The target is a Barstar family protein from an Alphaproteobacteria bacterium.

Target sequence: MAWDVVQINCDAIVDERSFHEEFAQAFGFPDQYDYTTVSWLKLLSQLDNAEKRLTAVYCEPNEVITIELLNVAAFAARCPEQMTLCIEGVAYINWARIEQDLKPVLALAFYGQQYYDLSDF

Starting minibinder sequence: MKILKRKIEGYPYYEYELSFEDGNGFPLHIKVQFPNDDDDDDDDDEEQQALLEFVLDTLERLARRR

Here is the predicted structure of the unmutated complex.
């Protein structure tokens, strides 16, 4: 079954390591994940490739997964480098895929002050 | 390169679309939302503005690099 939303509670992100931990948990990255930007980009660029069993989350062809960032206003002030990585990384992934005649796989939604229960979204 | 900003009427959120190259039409679809319909003070507006400026500045830097 494909997903259409992955929620990240940004209150849990306080540095580069916790950024990677939250994404690894939300997407189900492999146990051998090395907590680097290169691996983060590589794994998220292949979300439509369910056969490789790289992640627990995947999308159907011609669909995208929206990353919903919750509590993002405080996160942007606390961790501007990680916030920038979210924006630039998603853009890079989608552009690199389009340059190879592939479909984009990601979108972003920022929820500034309101926290939503992750089990319902 | 084109950046389209759209405010959804009646709701405190915005959408941004970043497109490169005619014909490819890829948007970076970003939604920014602060759902607050009560009589809140000005602090909510300042946080919304700061977040929107951060996102817009980042997109502008990204567009200049491409």
């Amino acid at each position: 079954m494909a997903w259409d939303v992955v929620q990240i509670n940004c209150d849990a992100i306080v540095d580069e390591r916790s950024f990677h931990e939250e994404f690894a948990q939300a997407f189900g990255f492999p146990d051998q994940y090395d907590y680097t930007t290169v691996s983060w980009l590589k794994l998220l660029s292949q979300l439509d490739n369910a056969e490789k069993r790289l992640t627990a989350v995947y999308c159907e062809p011609n669909e995208v997964i929206t990353i919903e960032l919750l509590n993002v206003a405080a996160f942007a002030a606390r961790c501007p480098e990680q916030m920038t990585l979210c924006i630039e990384g998603v853009a890079y992934i989608n552009w690199a895929r389009i340059e190879q005649d592939l479909k984009p796989v990601l979108a972003l939604a920022f929820y500034g002050q309101q926290y939503y229960d992750l089990s319902d979204f | 390169m084109k950046i389209l900003k759209r405010k959804i009427e009646g709701y405190p959120y915005y959408e941004y679309e970043l497109s490169f190259e005619d014909g490819n039409g890829f948007p970076l679809h970003i939604k920014v939302q602060f759902p607050n319909d009560d009589d809140d003070d000005d602090d909510d507006d300042e946080e919304q503005q700061a977040l929107l400026e951060f996102v817009l500045d980042t997109l502008e830097r990204l567009a200049r690099r491409r």

All structures here are computed models of the binder with its target, and all binding outcomes are predictions drawn from them rather than measurements.

## Variant 1: Asp44Glu and Phe54Asn

With Asp44Glu and Phe54Asn, both in the binder's helix, predicted affinity is lower than for the starting design. Originally, Asp44 hydrogen-bonds to the target's Gln113, and Phe54 rests against its Pro80 and Met83. The variant cannot be placed reliably on the target. A small polar asparagine is probably a poor cover for that nonpolar patch, though the longer glutamate may also contribute.

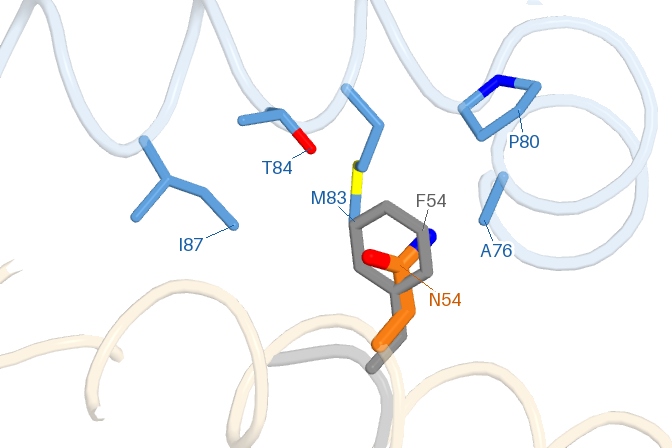
Phe54Asn near the target's Pro80, Met83 and Ile87, with the old side chain gray, the new one orange and target residues blue. The close-ups each come from a single predicted structure, whose polar contacts are dashed; a bond that most other predictions lack is treated as absent in the text.

## Variant 2: Lys31Met and Leu62Ile

Lys31Met and Leu62Ile leave the ranking about the same. In the binder's third strand, Met31 keeps the backbone hydrogen bonds to target Leu108 and Phe110 and the packing on Ala109, but loses lysine's hydrogen bond to Tyr111. In the helix, Ile62 adds target Ile87 and Ala91 to leucine's contact with Glu88. These changes may offset each other, or each may matter little. The starting design is retained.

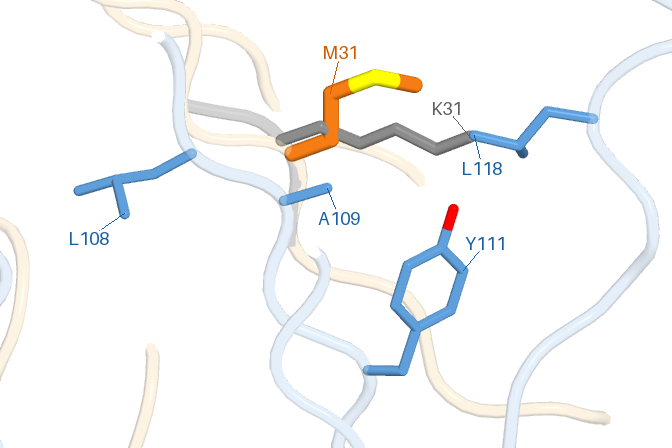
Lys31Met beside the target's Leu108, Ala109 and Tyr111.

## Variant 3: Phe26Trp and Glu47Tyr

Combining Phe26Trp with Glu47Tyr gives a predicted loss. The binder's Phe26, in the third strand, lies against target Asn94, Trp95, Ile98 and Pro104, while its helical Glu47 touches Ala73 and hydrogen-bonds to Gln113. Both replacements are bulkier and could crowd their sites, but the modeled complex is too uncertain to show this.

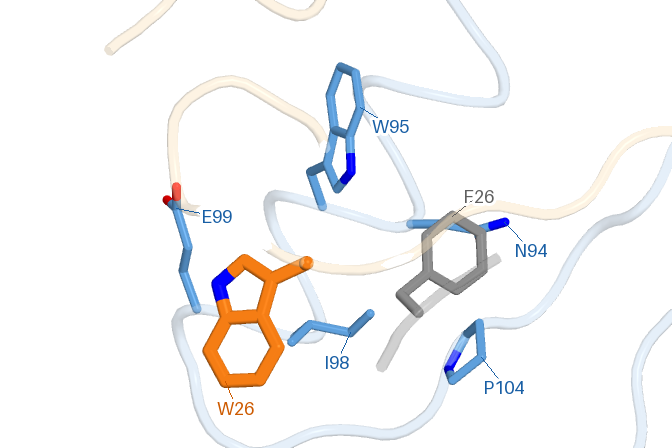
Phe26Trp overlaid on the earlier design's pose, near the target's Asn94, Trp95, Ile98 and Pro104.

## Variant 4: Gln33Arg and Leu51Val

The variant carrying Gln33Arg and Leu51Val ranks about level with the start, which stays the best design so far. The binder does shift, however. Gln33 pairs its backbone with target Phe110 and Gly112, whereas Arg33 pairs with Leu108 and Phe110 and also hydrogen-bonds to Thr66, suggesting that the strand slides by two residues. Binder position 51 moves from target Val72 to Phe110. Similar rankings can thus conceal different interfaces.

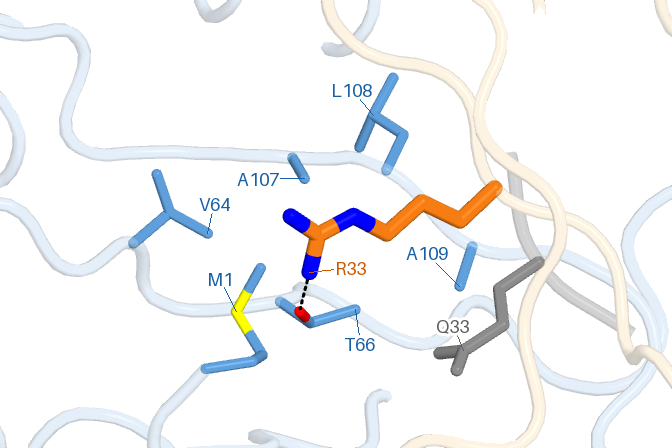
Gln33Arg near the target's Thr66, Ala107, Leu108 and Ala109, with the old binder overlaid on the new pose.

## Variant 5: Phe20Thr and Val32Met

Phe20Thr together with Val32Met makes little difference to predicted affinity, and neither is kept. Position 20, in the binder's second strand, has no consistent target contact with either side chain. Met32, in the third strand, meets target Phe110 just as valine does, so its extra length seems to reach nothing new.

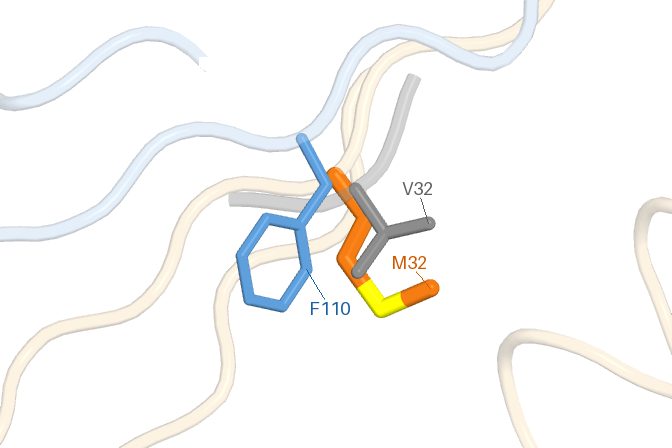
Val32Met next to the target's Phe110.

## Variant 6: Phe34Tyr and Arg65Lys

Phe34Tyr and Arg65Lys rank lower than the start. The binder's Phe34, in the third strand, only grazes target Gly112, and its Arg65, late in the helix, forms a salt bridge with Glu88. No dependable binding arrangement emerges for the variant. Lysine keeps the charge but has less reach, and tyrosine adds a hydroxyl that needs room and a partner, so either conservative change could be responsible.

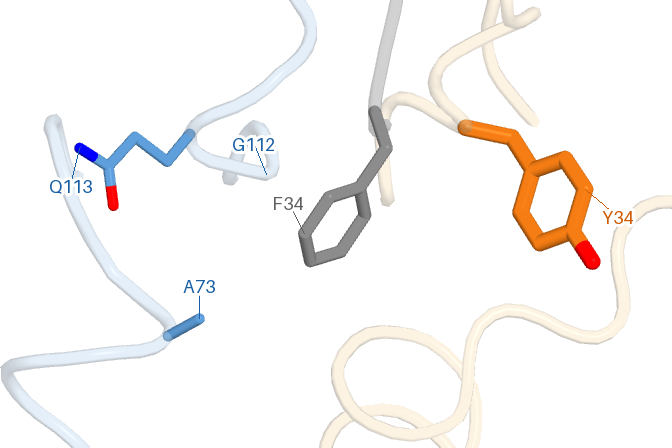
Phe34Tyr near the target's Ala73, Gly112 and Gln113.

## Variant 7: Ile30Met and Thr58Met

A predicted loss follows from Ile30Met and Thr58Met. In the starting binder, Ile30 in the third strand packs against target Leu108 and Phe110, and Thr58 in the helix against Ile87. The variant's placement is uncertain. Two long, flexible methionines may fit this hydrophobic surface less neatly than the compact, branched residues they replace.

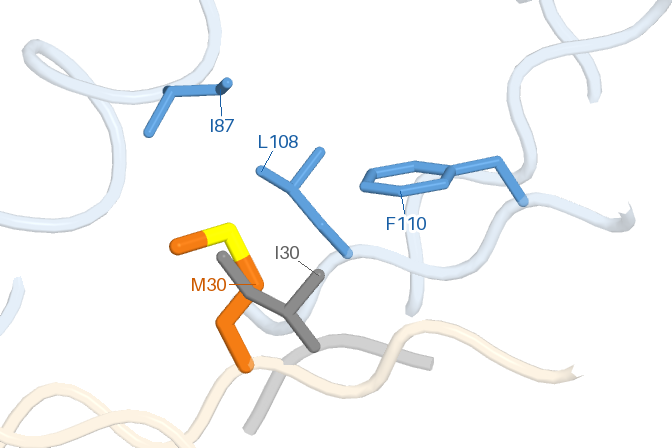
Ile30Met facing the target's Ile87, Leu108 and Phe110.

## Variant 8: Lys31Glu and Leu62Arg

Predicted affinity is lower with Lys31Glu and Leu62Arg. The binder's Lys31 lies over target Ala109 and hydrogen-bonds to Tyr111, while Leu62 packs against Glu88. Arginine might seem a natural partner for that glutamate, but the variant has no well-defined pose in which to check. Since methionine and isoleucine are tolerated together at these positions, one or both of the new charges may be unsuitable.

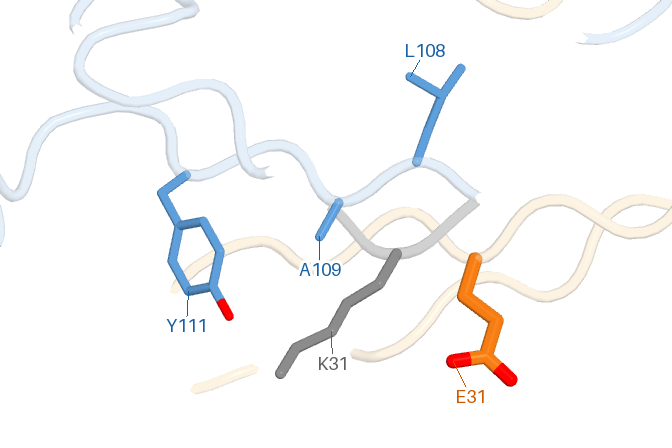
Lys31Glu overlaid on the earlier design's pose, beside the target's Leu108, Ala109 and Tyr111.

## Variant 9: Lys31Met and Gln33Arg

Pairing Lys31Met with Gln33Arg yields a predicted gain, and this becomes the best design so far. Both binder residues keep the original backbone pairing along target Leu108, Phe110 and Gly112. Met31 gives up the hydrogen bond to Tyr111, but Arg33 makes one of its own and adds a salt bridge to Glu68. The binder's Tyr13 also settles against Tyr111.

Each substitution has appeared before in a pair that left the ranking unchanged. Together they may work because removing the neighboring lysine's positive charge helps arginine take up this position.

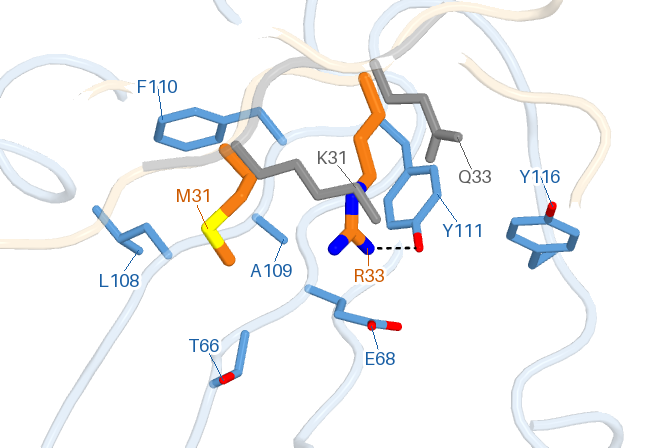
Gln33Arg and Lys31Met near the target's Glu68, Ala109, Phe110 and Tyr111.

## Variant 10: Pro27Val and Arg66His

Adding Pro27Val and Arg66His raises predicted affinity again, and both are carried forward. In the binder's third strand, Pro27 has no lasting target contact, whereas Val27 packs on Ala91 and Trp95 and makes a backbone hydrogen bond to Asn94. Valine suits a strand and has the backbone NH that proline lacks, which may help. At the binder's C-terminus, His66 preserves arginine's packing on Trp95. The new arrangement also brings binder Asp22 close to the like-charged target Glu99.

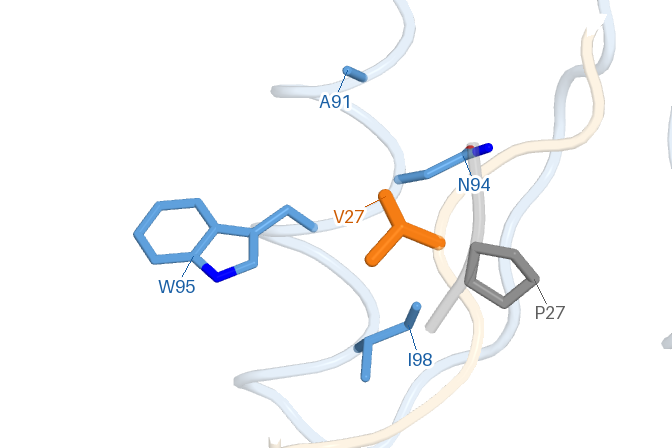
Pro27Val near the target's Ala91, Asn94 and Trp95, with the old binder overlaid on the new pose.

## Variant 11: Phe26Asp and Leu62Lys

Phe26Asp and Leu62Lys rank far lower than the best design so far. The binder's Phe26 now only brushes target Ile98, and Asp26 makes no steady contact. Lys62 lies against Glu88 as leucine does, without forming a salt bridge. Binder Leu28 loses its contact with Ala107, and Glu47 its hydrogen bond to Gln113. These modest changes hardly explain the size of the drop, though replacing two hydrophobic residues with charged ones may unsettle the binder more broadly.

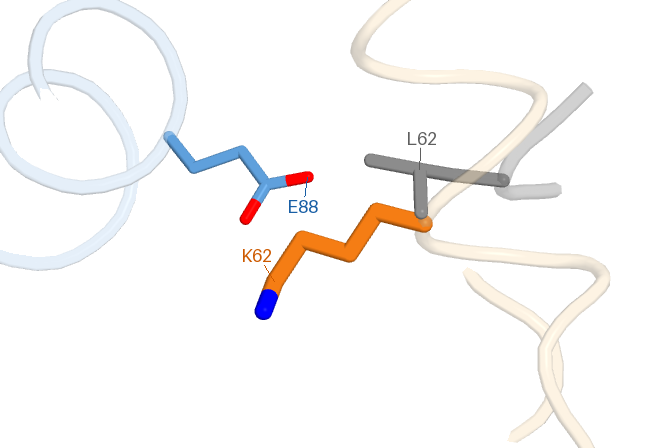
Leu62Lys beside the target's Glu88, with the old binder overlaid on the new pose.

## Variant 12: Arg33Gln and Leu62Met

With Arg33Gln and Leu62Met, the predicted loss is large. Restoring glutamine to the binder removes the salt bridge to target Glu68 and the hydrogen bonds to Tyr111, Gly112 and Tyr115. Binder Tyr13 also leaves Tyr111. Met62, meanwhile, keeps the Glu88 contact and adds Ala91. The lost arginine network is the likelier cause, although this pair does not isolate it.

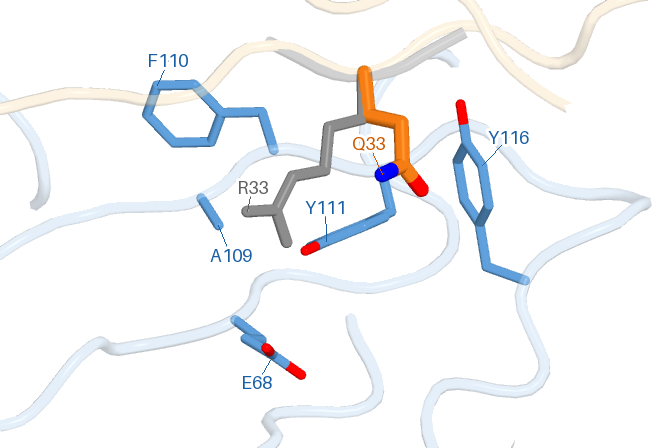
Arg33Gln near the target's Glu68, Phe110 and Tyr111.

## Variant 13: Asp22Met and Asn24Lys

Asp22Met and Asn24Lys rank higher and join the best design so far. Asp22, in the binder's second strand, hydrogen-bonds to target Trp95 but sits near the negative Glu99. Methionine removes that likely repulsion and spreads across Ala91, Asn94, Trp95 and Ile98, with a backbone hydrogen bond to Trp95. In the following binder loop, Asn24 scarcely reaches the target, whereas Lys24 packs on Ile98, hydrogen-bonds to its backbone and forms a salt bridge with Asp101.

Both substitutions plausibly suit this hydrophobic helix face with its acidic rim. Binder Phe26 also closes on Ile98 and Leu62 reaches Trp95, although Val27 loses its contacts with Asn94 and Trp95.

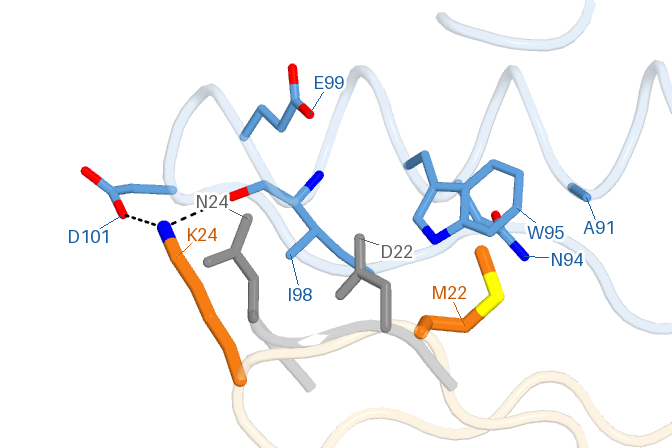
Asp22Met and Asn24Lys near the target's Asn94, Trp95, Ile98, Glu99 and Asp101.

## Variant 14: Leu28Val and Asp41Gly

Predicted affinity is far lower after Leu28Val and Asp41Gly. Leu28, in the binder's third strand, reaches target Val90 and Ala91, but the shorter valine reaches only Ala91. Nearby, binder Met22 loses Ala91 and Asn94, and Phe20 loses Trp95. Position 41, in a binder loop, has no regular target contact before or after. Looser packing around position 28 is the more visible explanation, though glycine's flexibility could also matter.

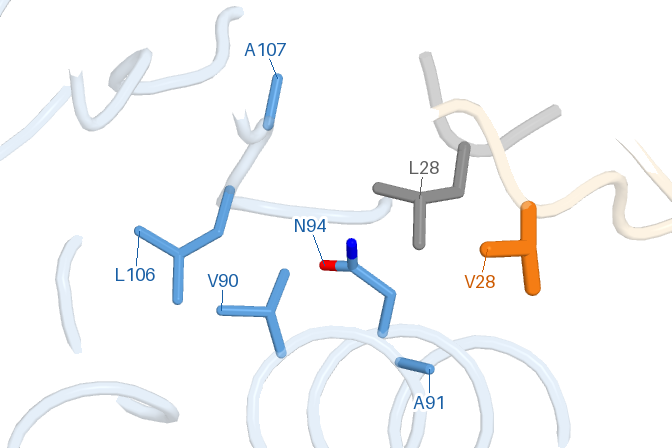
Leu28Val beside the target's Val90, Ala91 and Asn94.

## Variant 15: Phe26Val and Leu51Val

Phe26Val with Leu51Val brings a predicted loss. The binder's Phe26 spans target Ile98, Lys103 and Pro104, and valine no longer reaches Lys103. Val51 keeps leucine's contacts with Val72 and Ala73, and binder Phe54 picks up Ala76. Most partners remain, but the smaller side chains probably bury less surface.

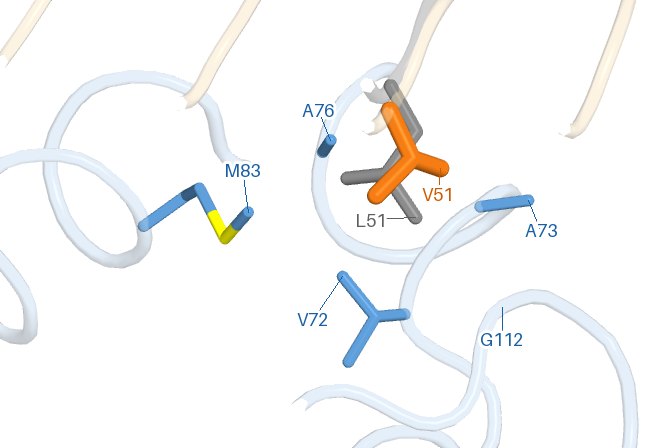
Leu51Val near the target's Val72, Ala73 and Ala76.

## Variant 16: Pro35Glu and Leu62Ile

The variant with Pro35Glu and Leu62Ile ranks lower. Pro35, at the end of the binder's third strand, packs on target Gln113, while glutamate only skims Gln113 and Gln114. Ile62 adds Ile87 and Ala91 to leucine's contacts with Glu88 and Trp95. Isoleucine is tolerated in variant 2, so losing proline's packing and rigidity is the stronger suspect, although the surrounding design has changed since then.

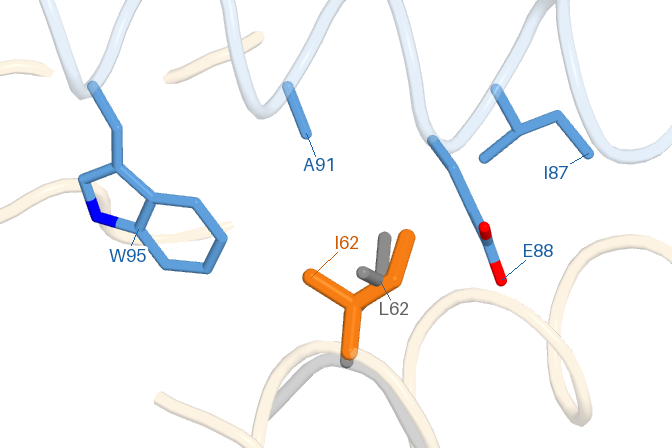
Leu62Ile among the target's Ile87, Glu88, Ala91 and Trp95.

## The final design

The best design overall is variant 13, which carries Asp22Met, Asn24Lys, Pro27Val, Lys31Met, Gln33Arg and Arg66His. It ranks far higher than the start, and its interface is predicted with confidence.

Final sequence: MKILKRKIEGYPYYEYELSFEMGKGFVLHIMVRFPNDDDDDDDDDEEQQALLEFVLDTLERLARRH

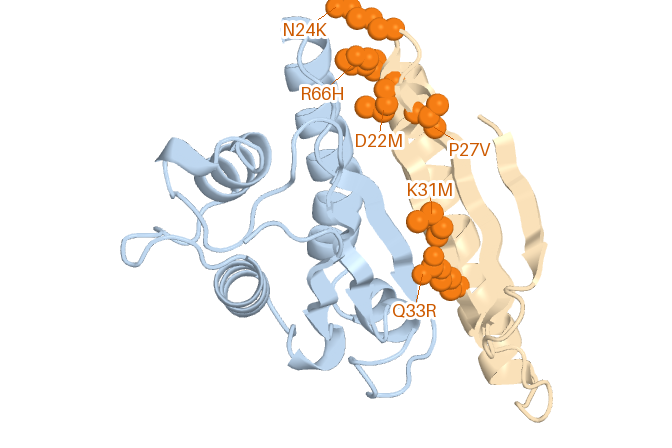
The final complex, with the target pale blue, the binder pale orange and side chains that differ from the start as orange spheres.

## What this target wants from a binder

The predictions favor a binder strand whose positions 29, 31 and 33 pair with the target's backbone at Leu108, Phe110 and Gly112. They favor arginine at 33, reaching Glu68 and Tyr111, with an uncharged methionine beside it at 31. Binder Ile30 covers target Leu108 and Phe110, and Pro35 rests on Gln113.

Along the target helix from Val90 to Ile98, the models favor sizable hydrophobic side chains: the binder's Met22, Phe26 and Leu28. A lysine at binder position 24 complements the acidic Asp101 just beyond. The binder's helix supplies the remaining surface, with Leu51 on target Val72 and Ala73, Phe54 on Pro80 and Met83, Thr58 on Ile87, and Leu62 on Glu88 and Trp95.

The predictions argue against an acidic residue near target Glu99, smaller side chains at binder positions 26, 28 and 54, and a positive charge at 62, despite the nearby Glu88. Added bulk or extra contacts do not reliably bring a predicted gain. Because every variant changes two residues, these preferences are inferences from pairs, and a substitution that does little in one pairing may still help in another.